Interviewer: The target is a predicted adenylate cyclase from Methanobacteriales, possibly just one domain of it: MIEVEVKAKISSGDEVSERIISLGGRHVSDEEQTDIYFNAPHRDFAETDEALRIRKTGERTFITYKGPKIDDRSKTRKELEVEVADAETAAGILESLGFRRVRDVLKERRTYSLEDFTISIDTVRGLGTYLEIERDLPDGSDYGDALSEIFELYRKLGVSEGFERKSYLELLEAEAE

The starting design is a 67-residue minibinder: NREEEARRRRERFERLSPENQRRFDAHMAGMRRQIEAQNGGVDEADQAFLDAFADMLLSVLEAEQQQ

Where do they meet?

Designer: Mainly along a target helix bearing Tyr143, Leu147, Ser148, Phe151, Glu152 and Arg155. Nearby are Val6 on a strand and the loop residues Arg73, Asp142, Ser160, Phe163 and Arg165. The binder covers this site with its second and third helices. Every structure and binding outcome here comes from computation, not experiment.

Interviewer: The first candidate combines F53Y and E64L in the binder's third helix. Phe53 rests against the target's Leu147, Ser148 and Phe151, while Glu64 grazes Tyr143. Which way would binding move?

Designer: Sharply downward, in the prediction, with no reliable bound structure. Tyrosine's hydroxyl may be hard to accommodate in a largely nonpolar patch, but either substitution could be responsible.

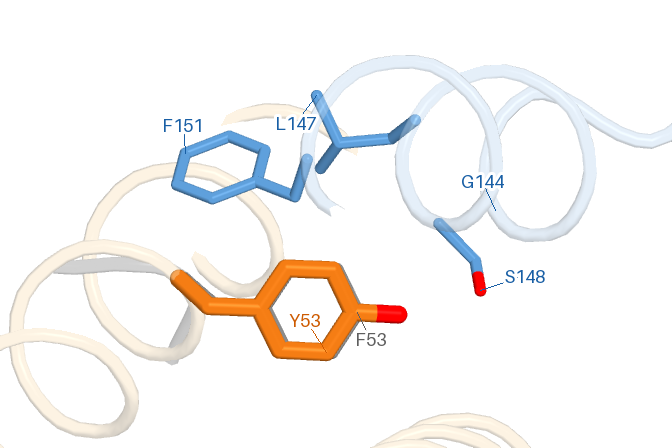
F53Y beside the target's Gly144, Leu147, Ser148 and Phe151, with the old side chain gray, the new one orange and target residues blue. Dashes in these pictures mark polar contacts in a single prediction; the text counts only contacts that most of the models share.

Interviewer: Take Q38W with Q67R. The binder's Gln38, in the second helix, hydrogen-bonds to the target's Arg155, and its terminal Gln67 to the backbone of Arg73. Is the complex strengthened or weakened?

Designer: Weakened, as modelled. Trp38 lies against Glu152 and Arg155, and Arg67 hydrogen-bonds to Tyr143 instead. The binder's Asn39 and Asp46 pick up polar contacts with Arg155, but these apparently don't make up for the two original bonds.

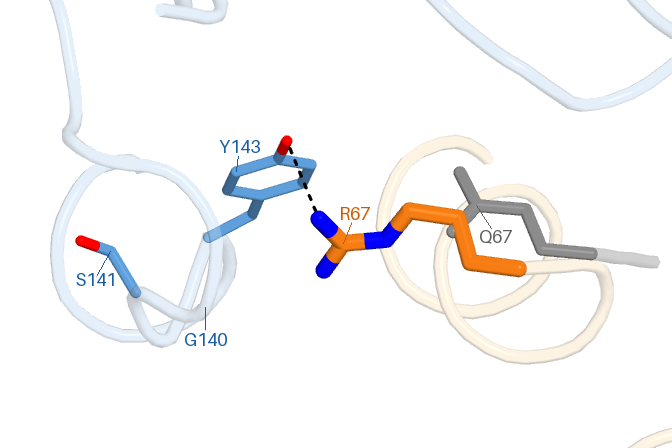
Q67R near the target's Gly140, Ser141 and Tyr143, with the old binder laid onto the new pose.

Interviewer: Now R23Y and F49A. Arg23, in the binder's second helix, forms a salt bridge with the target's Asp142. Phe49, in the third, contacts Phe151, Arg155, Ser160 and Phe163. What is the expected outcome?

Designer: Binding is likely much impaired, and no trustworthy pose emerges. Losing both a charge pair and a large hydrophobic ring could explain it, though their effects can't be separated.

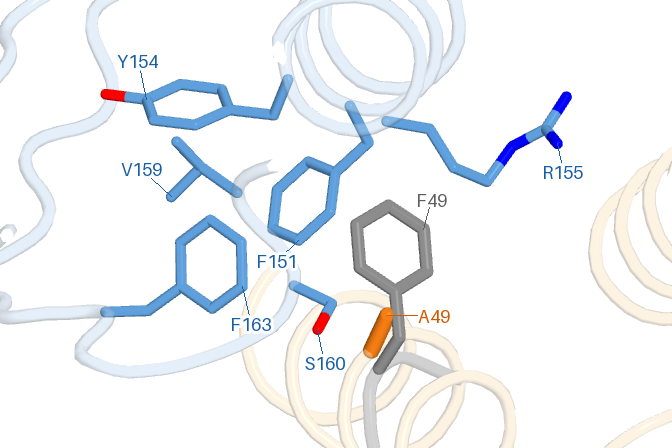
F49A among the target's Phe151, Arg155, Ser160 and Phe163, with the variant laid onto the earlier design's pose.

Interviewer: Suppose F49L comes with A52V, one turn along, where the binder's alanine touches the target's Phe163. Would it hold on more firmly?

Designer: No, less firmly, the prediction says. Leu49 keeps Phe49's other contacts but misses Phe163, while Val52 touches both Phe151 and Phe163. Valine's branched side chain may fit poorly here, and it favors helices less than alanine does.

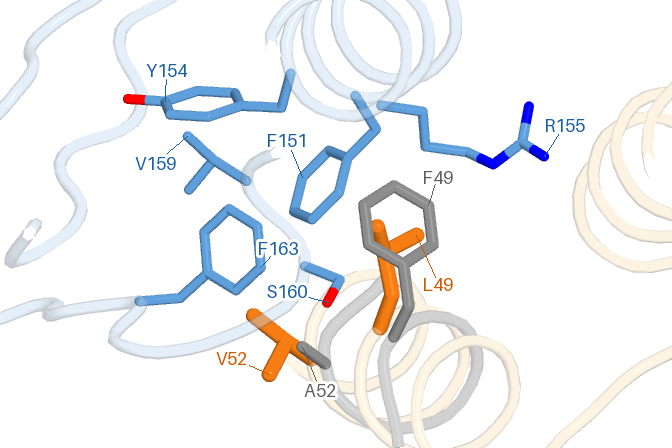
F49L and A52V beside the target's Phe151, Arg155, Ser160 and Phe163.

Interviewer: What about F49N with F53L, replacing both binder rings that meet the target's Phe151? A stronger or weaker candidate?

Designer: Far weaker, it seems, with no dependable complex predicted. A polar asparagine and a smaller leucine probably cover this hydrophobic surface poorly.

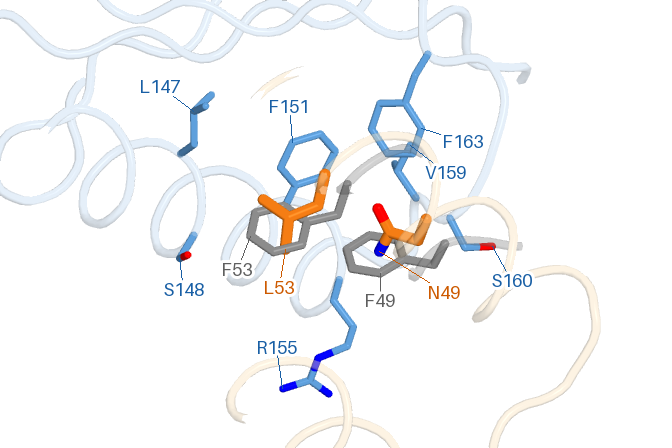
F49N and F53L near the target's Leu147, Phe151, Arg155 and Phe163.

Interviewer: In the binder's second helix, His27 sits against the target's Gly144 and Asp145. In what direction, if any, would H27K move binding?

Designer: Predicted binding stays about where it is. Lys27 still touches Gly144 and forms salt bridges with Asp142 and Asp145. Such charge pairs may gain little because they compete with water. The starting design remains the best so far.

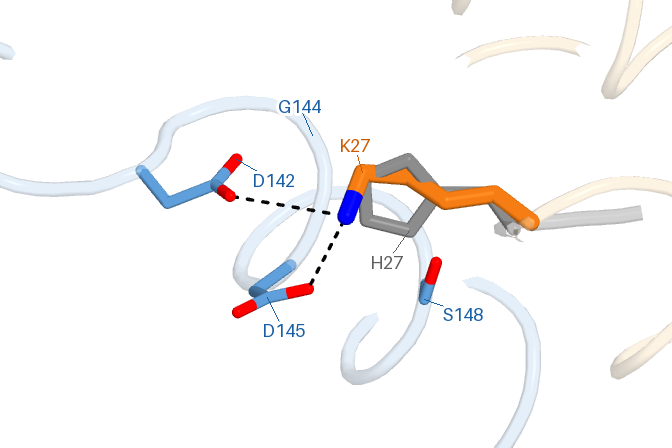
H27K near the target's Asp142, Gly144, Asp145 and Ser148.

Interviewer: Further along that helix, Gln34 only brushes the target's Glu152 and Arg155. Does Q34D strengthen or weaken the complex?

Designer: It strengthens the modelled complex and is carried forward in the best design so far. Asp34 lies against Glu152, and the binder's Met31 now reaches that residue too. Closer packing might help, but two neighboring negative charges would ordinarily repel, so the contacts don't fully explain the gain.

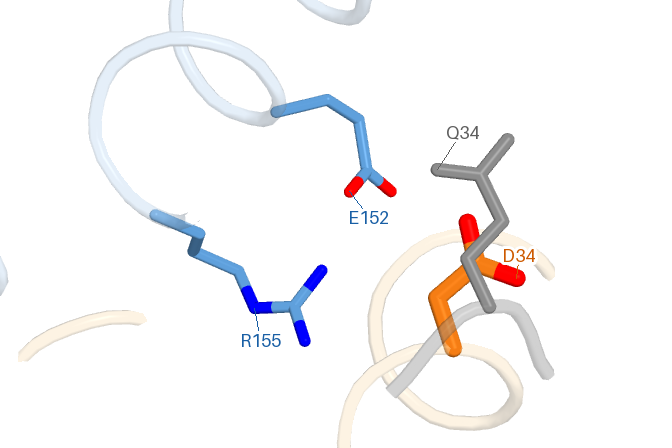
Q34D beside the target's Glu152 and Arg155.

Interviewer: Consider F53A with S59Q, both in the binder's third helix. Phe53 covers the target's Leu147, Ser148 and Phe151, and Ser59 now scarcely reaches Arg73 and Arg165. What should we expect relative to the best design so far?

Designer: Likely a large loss of binding, with no credible pose. Cutting the ring down to a methyl group would leave a hydrophobic gap, although Gln59 may also contribute.

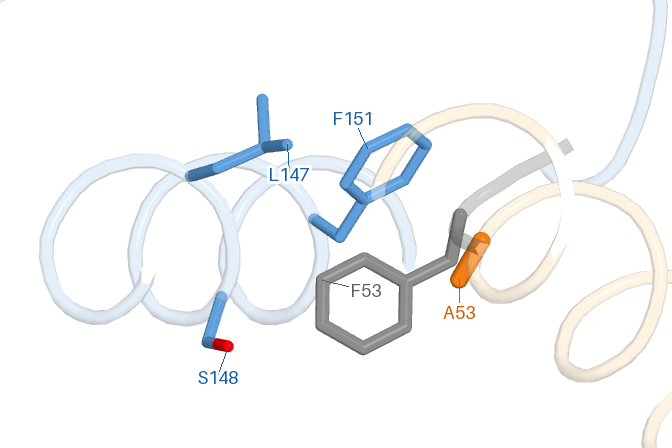
F53A beside the target's Leu147, Ser148 and Phe151.

Interviewer: With F49L alone, replacing the ring that touches the target's Phe151, Arg155, Ser160 and Phe163, would the binder hold on more firmly?

Designer: No, about as firmly as before, by prediction, so Phe49 stays. Leu49 trades Phe163 for Tyr154, and the binder's Ala52 gains Phe151. Meanwhile its Met56 and Leu57 lose Leu147, and His27 loses a hydrogen bond to Ser148. A sizeable hydrophobic side chain appears sufficient at 49. That casts suspicion on A52V in the earlier pair, though that candidate also lacked Asp34.

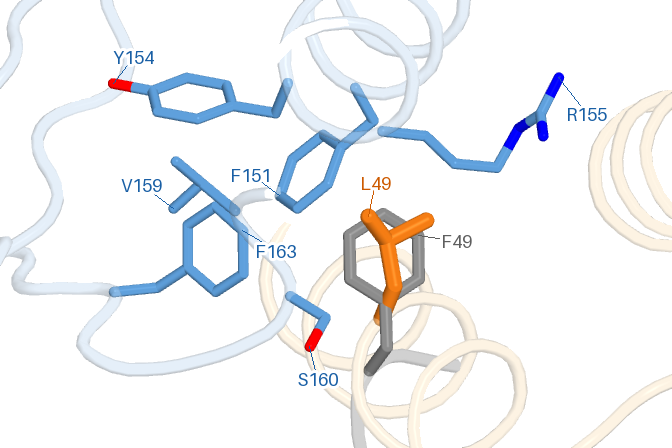
F49L among the target's Phe151, Tyr154, Arg155, Ser160 and Phe163.

Interviewer: Then H27M with F53L. The binder's His27 has that bond to the target's Ser148 and touches Gly144 and Asp145, while Phe53 spans Leu147, Ser148 and Phe151. Stronger or weaker?

Designer: Much weaker, the prediction suggests. Met27 keeps only Gly144, and Leu53 only Phe151. The binder's Met56 gains Arg165, but its Glu64 comes away from Tyr143. Both substitutions seem to loosen the fit along the target helix.

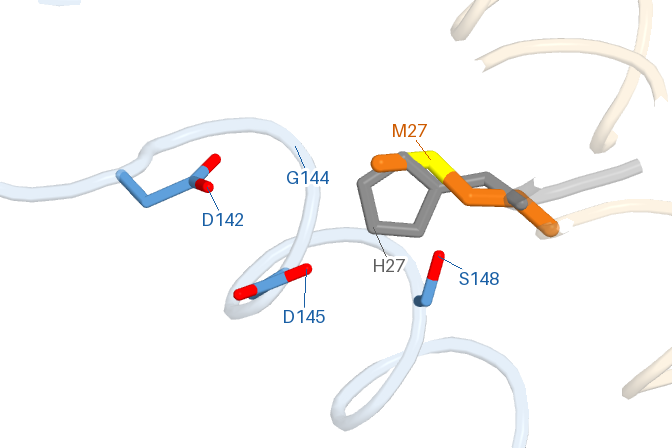
H27M near the target's Asp142, Gly144, Asp145 and Ser148.

Interviewer: Asn20, early in the binder's second helix, has no consistent contact with the target. Where would N20L move binding?

Designer: Essentially nowhere, as computed, and it isn't kept. Leu20 makes no lasting contact either, so its hydrophobic surface presumably has nothing on the target to cover.

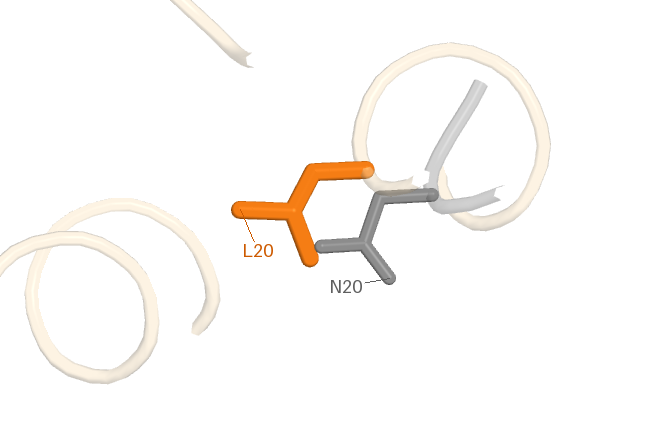
N20L, with no target residue close enough to be drawn.

Interviewer: In the best design so far, Glu64 rests on the target's Tyr143 and hydrogen-bonds to its backbone, close to the like-charged Asp142. Does E64R strengthen or weaken the complex?

Designer: It weakens the predicted complex. Arg64 only skims Ser141, Asp142 and Tyr143, and the binder's Arg23 loses its salt bridge to Asp142. Glutamate can accept a hydrogen bond from a backbone amide, which arginine's side chain cannot, and that may matter more than the nearby charge.

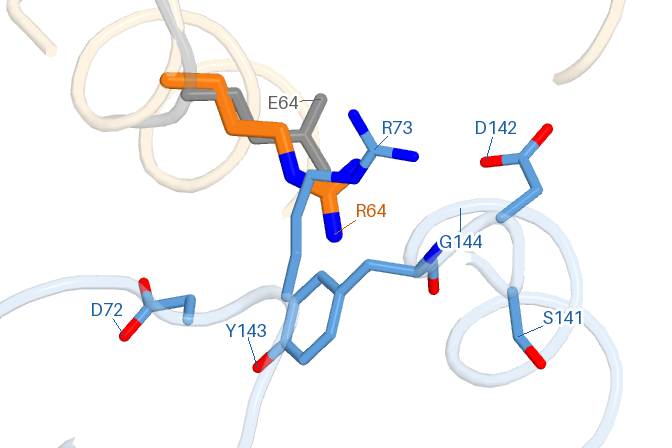
E64R near the target's Ser141, Asp142 and Tyr143, with the old binder laid onto the new pose.

Interviewer: Back to the binder's Gln38 and its hydrogen bond with the target's Arg155. What outcome is expected for Q38L?

Designer: Binding is likely impaired. Leu38 hardly reaches Arg155 and has no oxygen to accept its hydrogen bond. This lone substitution suggests that the polar contact is useful.

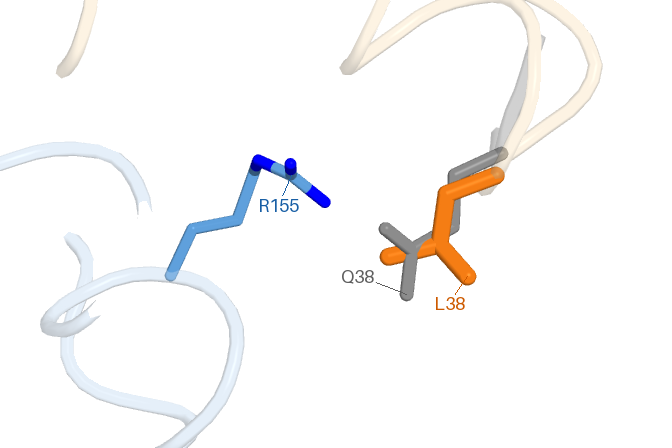
Q38L beside the target's Arg155.

Interviewer: Had Q38D replaced that same glutamine, together with Q66A, would the binder hold on more firmly? Gln66, at the end of the third helix, just grazes the target's Asp71.

Designer: Yes, more firmly in the model, and both substitutions join Asp34 in the best design so far. Asp38 forms a salt bridge with Arg155, and Ala66 settles against Arg73, although the binder's Arg12 now sits near the like-charged Arg165. Turning a hydrogen bond into a charge pair is a plausible benefit, but neither substitution is tested alone.

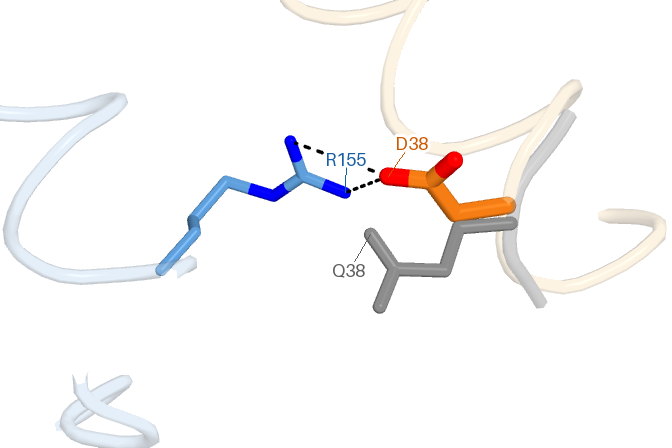
Q38D beside the target's Arg155.

Interviewer: Take D38Y with F53L. The binder's Asp38 pairs with the target's Arg155, and Phe53 still covers Leu147, Ser148 and Phe151. A stronger or weaker candidate?

Designer: Far weaker, it seems from the prediction. Tyr38 leans on Arg155 without a salt bridge, and Leu53 again keeps only Phe151. The binder's Phe49 and Ala52 gain contacts, but its Met31 loses Ser148 and Ile35 loses Arg155. Both the lost charge pair and the reduced packing may contribute.

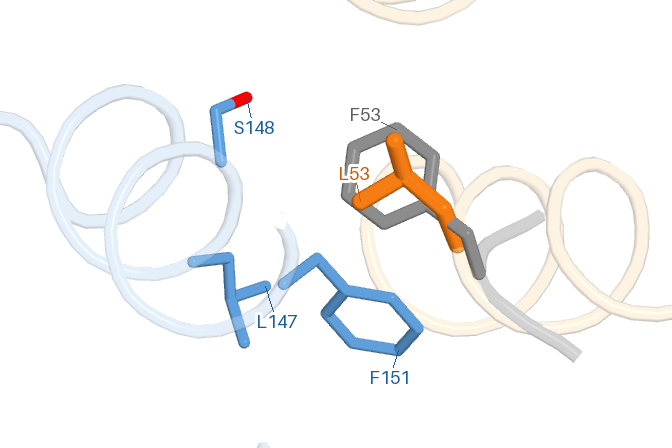
F53L beside the target's Leu147, Ser148 and Phe151.

Interviewer: The binder's Asp34 lies against the target's Glu152, negative beside negative. Which way would D34L move binding?

Designer: Downward, as predicted. Leu34 still touches Glu152 and removes the like-charge pairing, yet fares worse. Aspartate does better here than either glutamine or leucine, for reasons the contacts leave unclear.

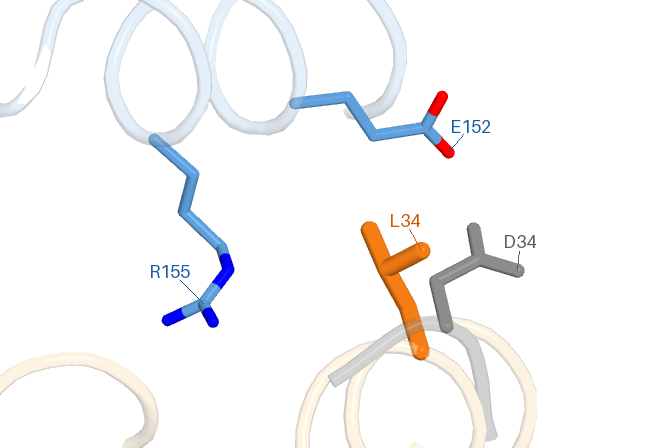
D34L beside the target's Glu152 and Arg155.

Interviewer: Which design comes out best overall?

Designer: The one carrying Q34D, Q38D and Q66A. It has a confidently modelled interface and far better predicted binding than the start: NREEEARRRRERFERLSPENQRRFDAHMAGMRRDIEADNGGVDEADQAFLDAFADMLLSVLEAEQAQ

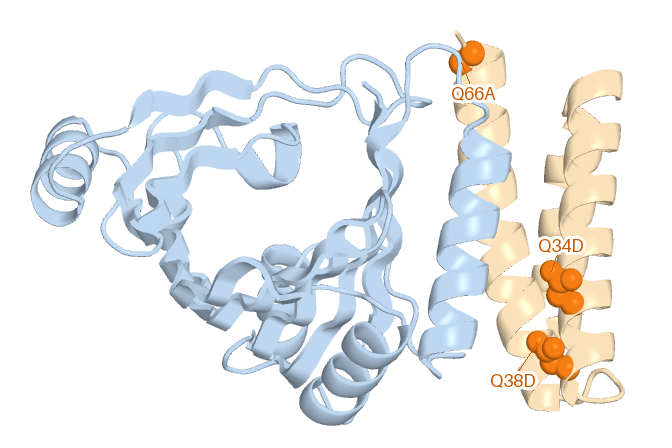
The whole final complex, with the target pale blue, the binder pale orange and the side chains that differ from the start as orange spheres.

Interviewer: So what does this target want from a binder?

Designer: The predictions favor a hydrophobic center, with the binder's Met31, Phe49, Phe53, Met56 and Leu57 covering the surface around the target's Leu147, Phe151 and Phe163. Phenylalanine looks safest at 53, since every candidate replacing it fares far worse, though each carries a second substitution. Position 49 accepts phenylalanine or leucine, while pairs putting alanine or asparagine there fare badly. Position 52 is probably best left small.

Around that center, they favor particular polar side chains on the binder: aspartate at 38 facing the target's Arg155, aspartate at 34 beside Glu152, glutamate at 64 for the Tyr143 backbone, and histidine or lysine at 27. The best design also keeps Arg23 paired with the target's Asp142 and sets Ala66 against Arg73. The predictions argue against leucine at 34 or 38, arginine at 64, and choosing any side chain by the nearest charge alone.